# Minibinder design against a putative ArsR family regulator

The target is a putative ArsR family transcriptional regulator from Rhodospirillales, possibly one domain of it. The binder is a 72-residue minibinder.

Target: MEYEPTDLFAVLADLTRLRCLTLLAKEPSLCVCHLVDAMREPQPKLSKHLGVLREMGLVADERKAQWVHYSLKTDLPAWVRAALDAAFEGTNKQQPYADDAKRLKARLSPSCDKAA

Starting binder: DVSEEIEEEAYNFLTRQVYSYFKKLGRSEEILFEIMPDLEELYKEEFPELAKDQPYFFLDFMQFFHYQNFLR

The target's site spans helices carrying Cys33, Asp37, Gln43, Pro44, Ser47 and Lys48, and strands carrying Asp61, Trp67, Val68 and Tyr70. All structures and outcomes here are computed, and none is confirmed by experiment. Each mutant carries swaps in the binder and is compared with the parent, the best design so far.

1. Swapping leucine 59 to valine and methionine 62 to glutamine is expected to weaken binding sharply. Val59 keeps target Val68 but no longer reaches Arg63, and Gln62 gives up methionine's packing on target Trp67. Less cover over the strands is the likely cost.

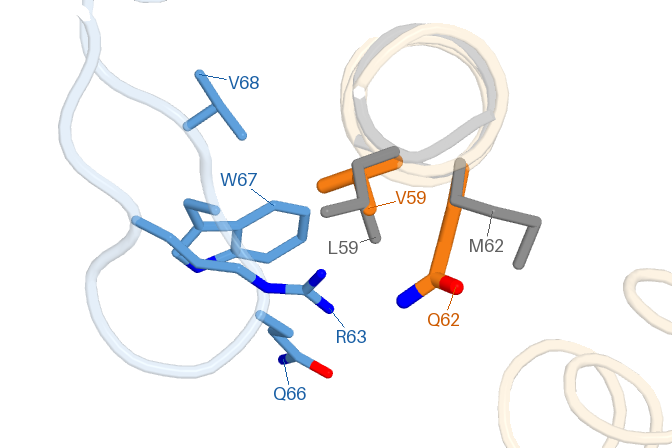
Leucine 59 to valine and methionine 62 to glutamine by target Arg63, Gln66, Trp67 and Val68, with old side chains gray, new ones orange and target residues blue. Here and below, any dashes link polar atoms that lie close in one sampled model; the text follows the consensus of the predictions, so the two can differ.

2. With phenylalanine 33 to glutamate, phenylalanine 57 to methionine, aspartate 60 to methionine and tyrosine 67 to phenylalanine in place, predicted binding falls steeply. The mutant has no reliable placement on the target. The swaps remove the groups that hydrogen bond to target Ser47, Tyr70 and Asp37, plus rings lying on Trp67 and Pro44, so no single swap can be blamed.

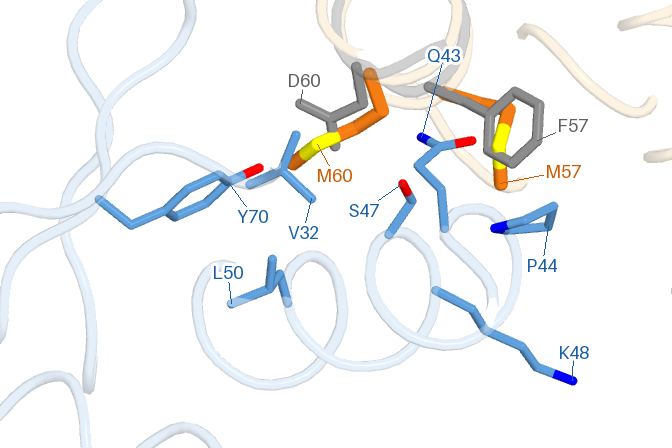
Aspartate 60 and phenylalanine 57 to methionine, by target Val32, Pro44, Ser47 and Tyr70.

3. With glutamate 7 to arginine and methionine 36 to phenylalanine, the binder roughly matches the parent in prediction. Arg7 still rests on target Pro44 and Lys48, but brings positive charge near the lysine. Phe36 adds packing on target Gln66 and Trp67, which may offset that repulsion. The parent stays.

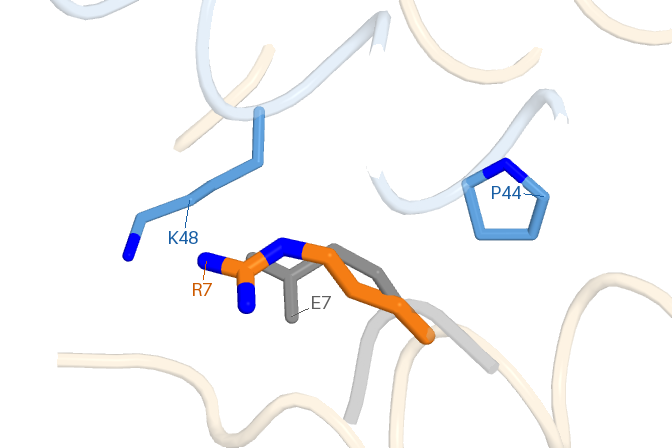
Glutamate 7 to arginine, by target Pro44 and Lys48.

4. With the parent as baseline, swapping tyrosine 11 to leucine and glutamine 54 to alanine greatly lowers predicted affinity. Tyr11 covers target Gln43 and Pro44, whereas leucine reaches only the proline. Gln54 merely grazes the target, so the lost ring is the likelier cause, though it is not tested alone.

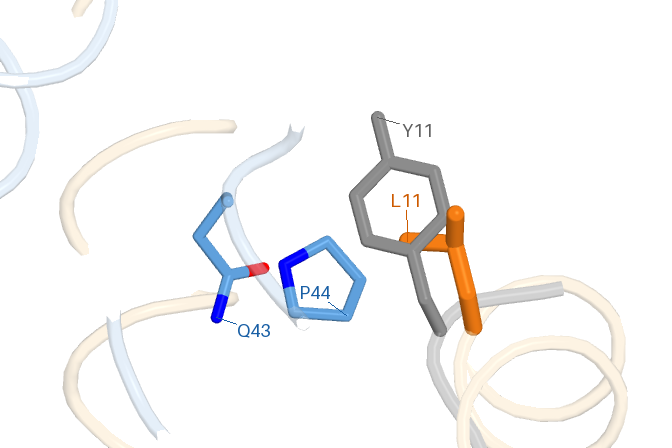
Tyrosine 11 to leucine, by target Gln43 and Pro44.

5. With tyrosine 11 to valine, tyrosine 56 to phenylalanine, methionine 62 to leucine and phenylalanine 64 to glutamate, the modeled association seems to deteriorate badly. Val11 loses target Gln43, Phe56 loses Arg63 and Glu64 loses Cys33, while Leu62 keeps Trp67. Binder Gln63 also drops its hydrogen bond to the backbone of target Val68. These losses may add up.

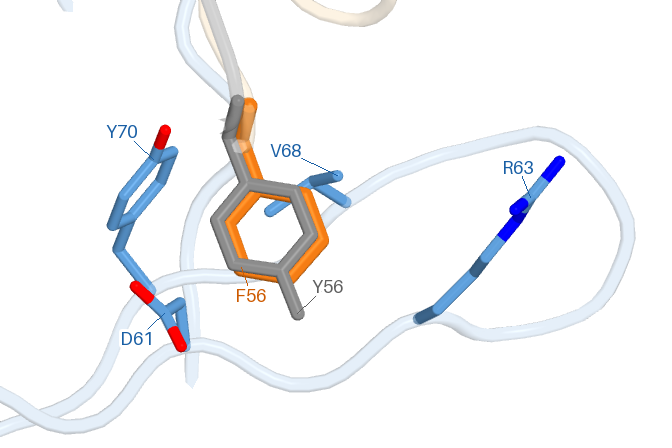
Tyrosine 56 to phenylalanine, by target Asp61, Arg63, Val68 and Tyr70.

6. Modeled here are glutamate 8 to valine and tyrosine 56 to asparagine, and they appear to enhance binding. Tyr56 only packs against the strands, whereas Asn56 hydrogen bonds to target Asp61 and Tyr70 and still meets Val68. Position 8 just brushes target Pro44 either way, so the well-matched amide probably explains more. This mutant becomes the parent.

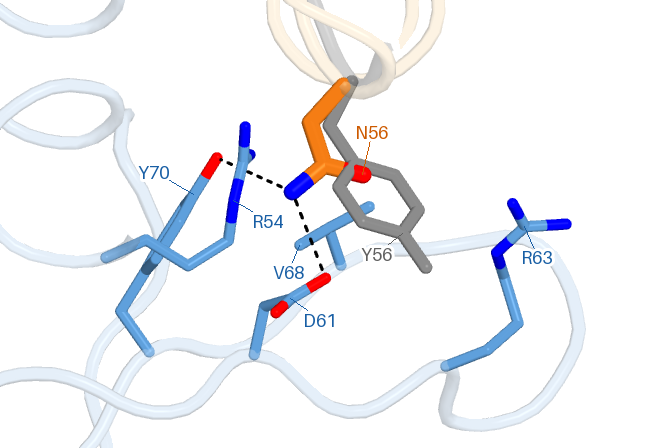
Tyrosine 56 to asparagine, by target Asp61, Arg63, Val68 and Tyr70.

7. Swapping phenylalanine 57 to methionine and aspartate 60 to glycine is expected to weaken binding greatly. Met57 keeps the packing on target Pro44 and Ser47, but glycine cannot make aspartate's hydrogen bonds to target Ser47 and Tyr70. That points to position 60, where glycine may also loosen the helix.

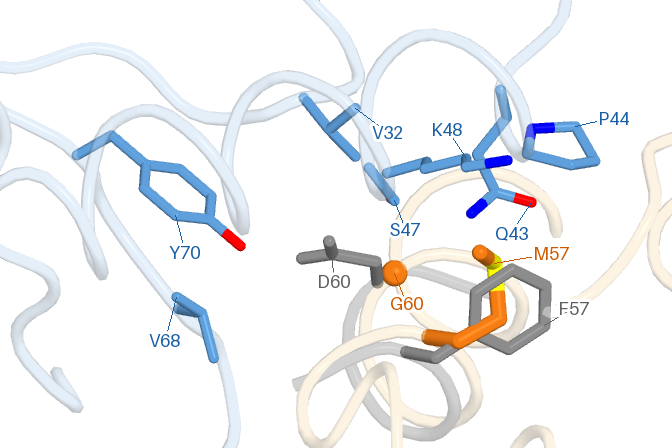
Aspartate 60 to glycine and phenylalanine 57 to methionine, by target Pro44, Ser47 and Tyr70.

8. With glutamate 4 to arginine, glutamate 7 to lysine, phenylalanine 64 to tryptophan and tyrosine 67 to asparagine in place, predicted binding falls a long way. The complex is too uncertain to read new contacts. Plausibly, positive charges suit target Lys45 and Lys48 poorly, and asparagine is too short to replace Tyr67's hydrogen bond to target Asp37.

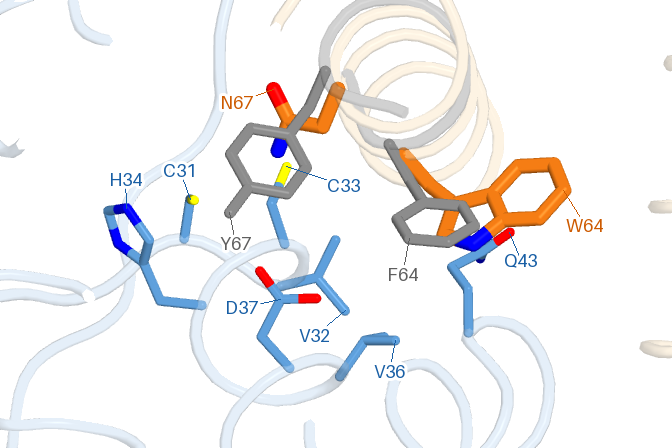
Tyrosine 67 to asparagine and phenylalanine 64 to tryptophan, laid onto the parent's pose by target Cys33, Val36, Asp37 and Gln43.

9. With glutamate 7 to glutamine and arginine 72 to methionine, the binder is predicted to underperform the parent by a wide margin. Gln7 keeps target Lys48 but leaves Pro44, and binder Ser3 and Glu4 lose their holds on target Lys48 and Lys45. Met72 removes a like-charge pairing with target Arg107 but makes little contact. A loosened first helix may be responsible.

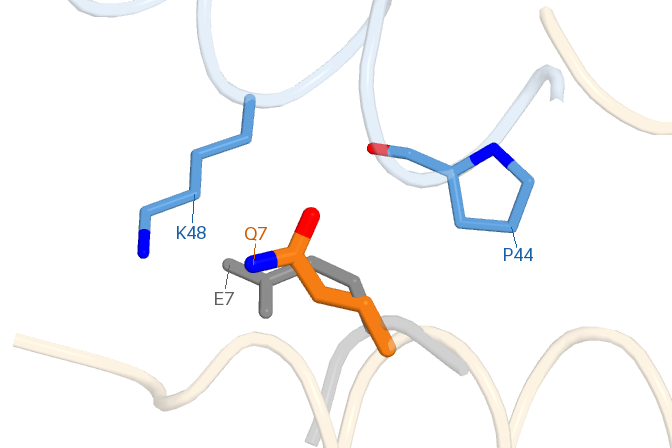
Glutamate 7 to glutamine, by target Pro44 and Lys48.

10. Against the parent, swapping tyrosine 11 to glutamine and glutamine 63 to leucine lowers computed affinity sharply. Gln11 only skims target Gln43 and Pro44, where the ring packs. Leu63 meets target Cys31, Cys33, Trp67 and Cys112, but cannot hydrogen bond to the Val68 backbone. Either loss could matter.

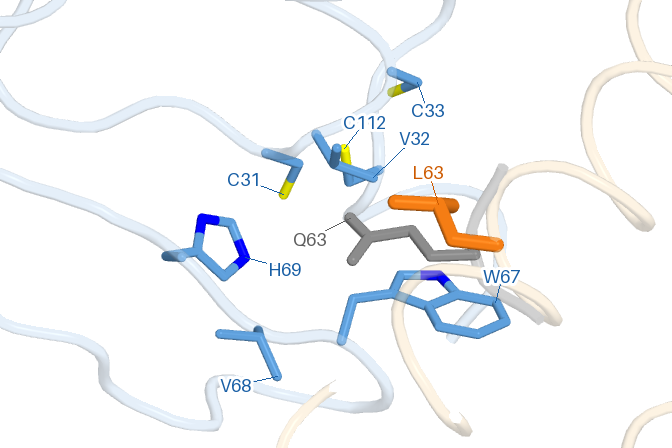
Glutamine 63 to leucine, by target Cys31, Cys33, Trp67, Val68 and Cys112.

11. With aspartate 53 to leucine and arginine 72 to glutamine, the predicted association seems to hold. Position 53 has almost no contact to lose. Gln72 replaces the like-charge pairing with hydrogen bonds to target Asp37 and Arg107. The contacts do not explain why this brings no gain, and the parent stays.

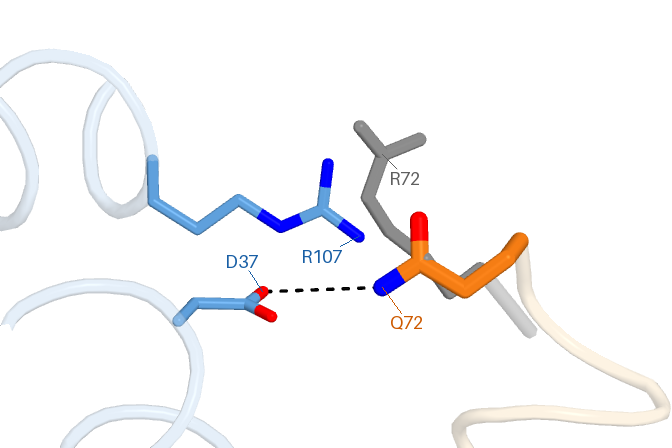
Arginine 72 to glutamine, by target Asp37 and Arg107.

12. This mutant combines tyrosine 11 to phenylalanine, aspartate 60 to alanine, phenylalanine 64 to serine and leucine 71 to phenylalanine, which appear to impair modeled binding severely. No dependable pose emerges. Ala60 cannot bond to target Ser47 and Tyr70, and Ser64 offers little to Cys33 and Val36, but the effects cannot be separated.

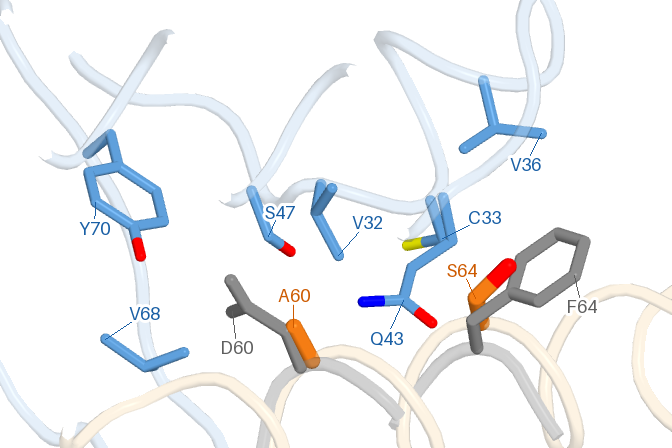
Aspartate 60 to alanine and phenylalanine 64 to serine, by target Cys33, Val36, Ser47 and Tyr70.

13. Swapping valine 8 to leucine and glutamine 63 to arginine is expected to weaken binding considerably. Position 8 remains marginal. Arg63 bonds to the backbone of target Cys112 instead of Val68, and binder Tyr11 and His66 lose target Gln43 and Trp67, respectively. The longer side chain may disturb the surrounding fit.

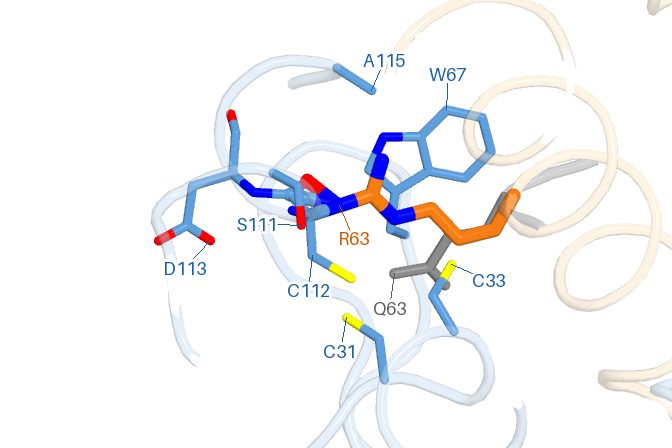
Glutamine 63 to arginine, by target Cys31, Cys33, Trp67 and Cys112.

14. With glutamate 7 to tyrosine and phenylalanine 64 to aspartate in place, predicted binding rises. Tyr7 keeps target Pro44 and Lys48, perhaps giving them a broader surface, and binder Val8 now packs on the proline. Asp64 retains target Cys33, Val36 and Gln43, so a ring seems unnecessary there. The contacts do not show which swap helps, and both pass into the new parent.

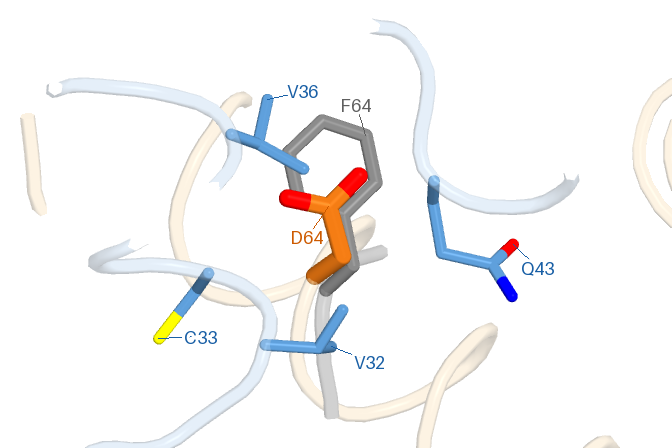
Phenylalanine 64 to aspartate, by target Val32, Cys33, Val36 and Gln43.

15. With glutamine 63 to alanine and glutamine 68 to methionine, the binder is predicted to match the parent. Ala63 keeps target Trp67 but loses Cys31 and the backbone bond to Val68. Met68 packs on target Val36 and Asp37, which glutamine hardly reaches, and may compensate. That backbone bond thus seems dispensable here. Neither swap is kept.

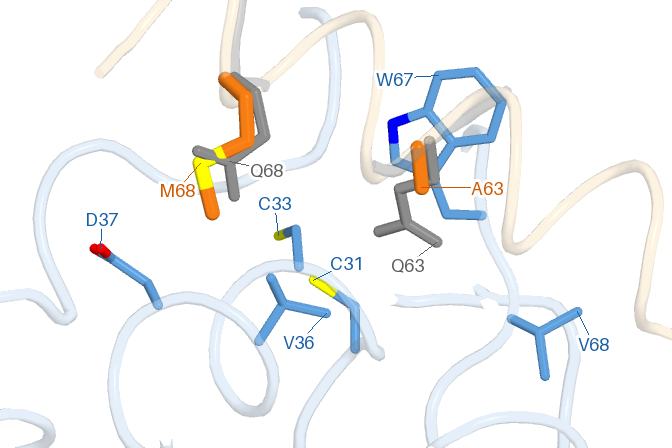
Glutamine 63 to alanine and glutamine 68 to methionine, by target Cys31, Val36, Asp37, Trp67 and Val68.

16. Relative to the parent, swapping aspartate 1 to serine, tyrosine 19 to lysine, asparagine 69 to histidine and leucine 71 to valine keeps predicted affinity near baseline. Asp1 only grazes target Lys48 and the others make no lasting contact, which probably explains the tolerance. The parent stays.

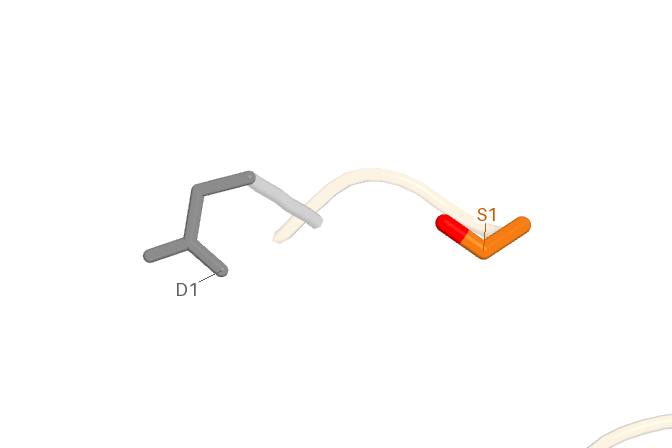
Aspartate 1 to serine, with the old binder laid onto the new pose and no target residue near enough to draw.

17. With aspartate 38 to glutamate, glutamine 54 to asparagine, leucine 59 to asparagine and leucine 71 to valine, the modeled association seems to improve. Leu59 only packs on target Arg63 and Val68, whereas Asn59 hydrogen bonds to the backbone of Gln66 and Val68 and packs on Trp67 and Val68. Asn54 trades a bond to target Glu55 for one to the Ser47 backbone, and binder Gln63 shifts to the backbone of target Val32 and Cys33. Positions 38 and 71 stay off the interface, so the two amides are the likely contributors. All four swaps carry forward.

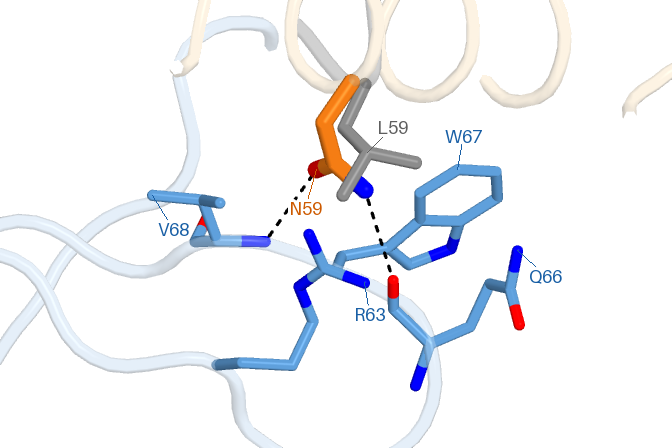
Leucine 59 to asparagine, by target Arg63, Gln66, Trp67 and Val68.

18. Modeled here are phenylalanine 57 to asparagine and aspartate 60 to phenylalanine, and they appear to impair binding strongly. Asn57 leaves target Pro44 and Ser47. Phe60 packs on the strands but forfeits the hydrogen bonds to target Ser47 and Tyr70, and binder Asn56 loses its bonds to target Asp61 and Tyr70. The ring probably disrupts this polar network.

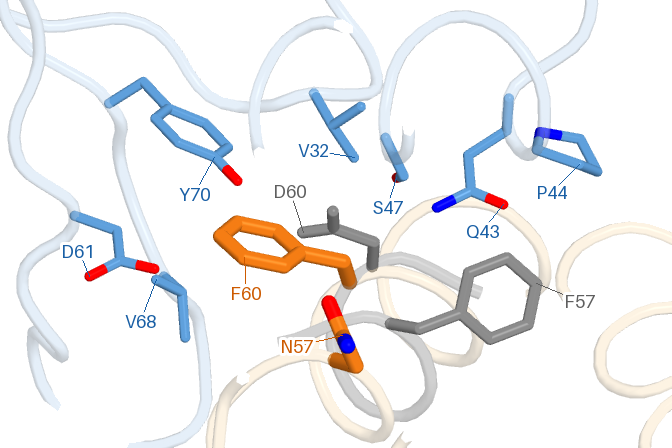
Aspartate 60 to phenylalanine and phenylalanine 57 to asparagine, by target Pro44, Ser47, Asp61 and Tyr70.

The best design is mutant 17, which also inherits the swaps of mutants 6 and 14. It is predicted to bind far better than the starting binder, with a confidently modeled interface.

Final binder: DVSEEIYVEAYNFLTRQVYSYFKKLGRSEEILFEIMPELEELYKEEFPELAKDNPNFFNDFMQDFHYQNFVR

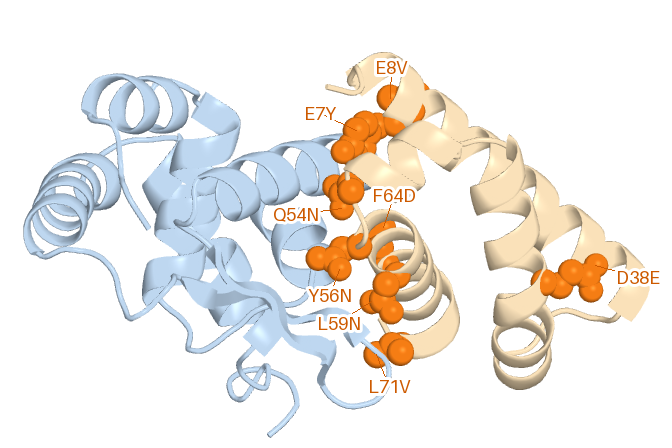
The final complex, with the target pale blue, the binder pale orange and side chains that differ from the start as orange spheres.

The predictions favor a polar center of short side chains on the binder: Asp60 bonding to target Ser47 and Tyr70, Asn56 to target Asp61 and Tyr70, and Asn54 and Asn59 to the target backbone. Around it they favor rings, with binder Tyr7, Tyr11 and Phe57 on target Pro44, and Phe33 joining Met62 and His66 on target Trp67. Near target Cys33, binder position 63 takes glutamine or possibly alanine, 64 accepts aspartate, and 67 keeps its tyrosine.

The predictions argue against replacing binder Asp60 or Tyr11, putting leucine or arginine at position 63, and stacking positive charge opposite target Lys45 and Lys48. Every mutant doing so fares far worse, though each carries other swaps, so these preferences remain inferences.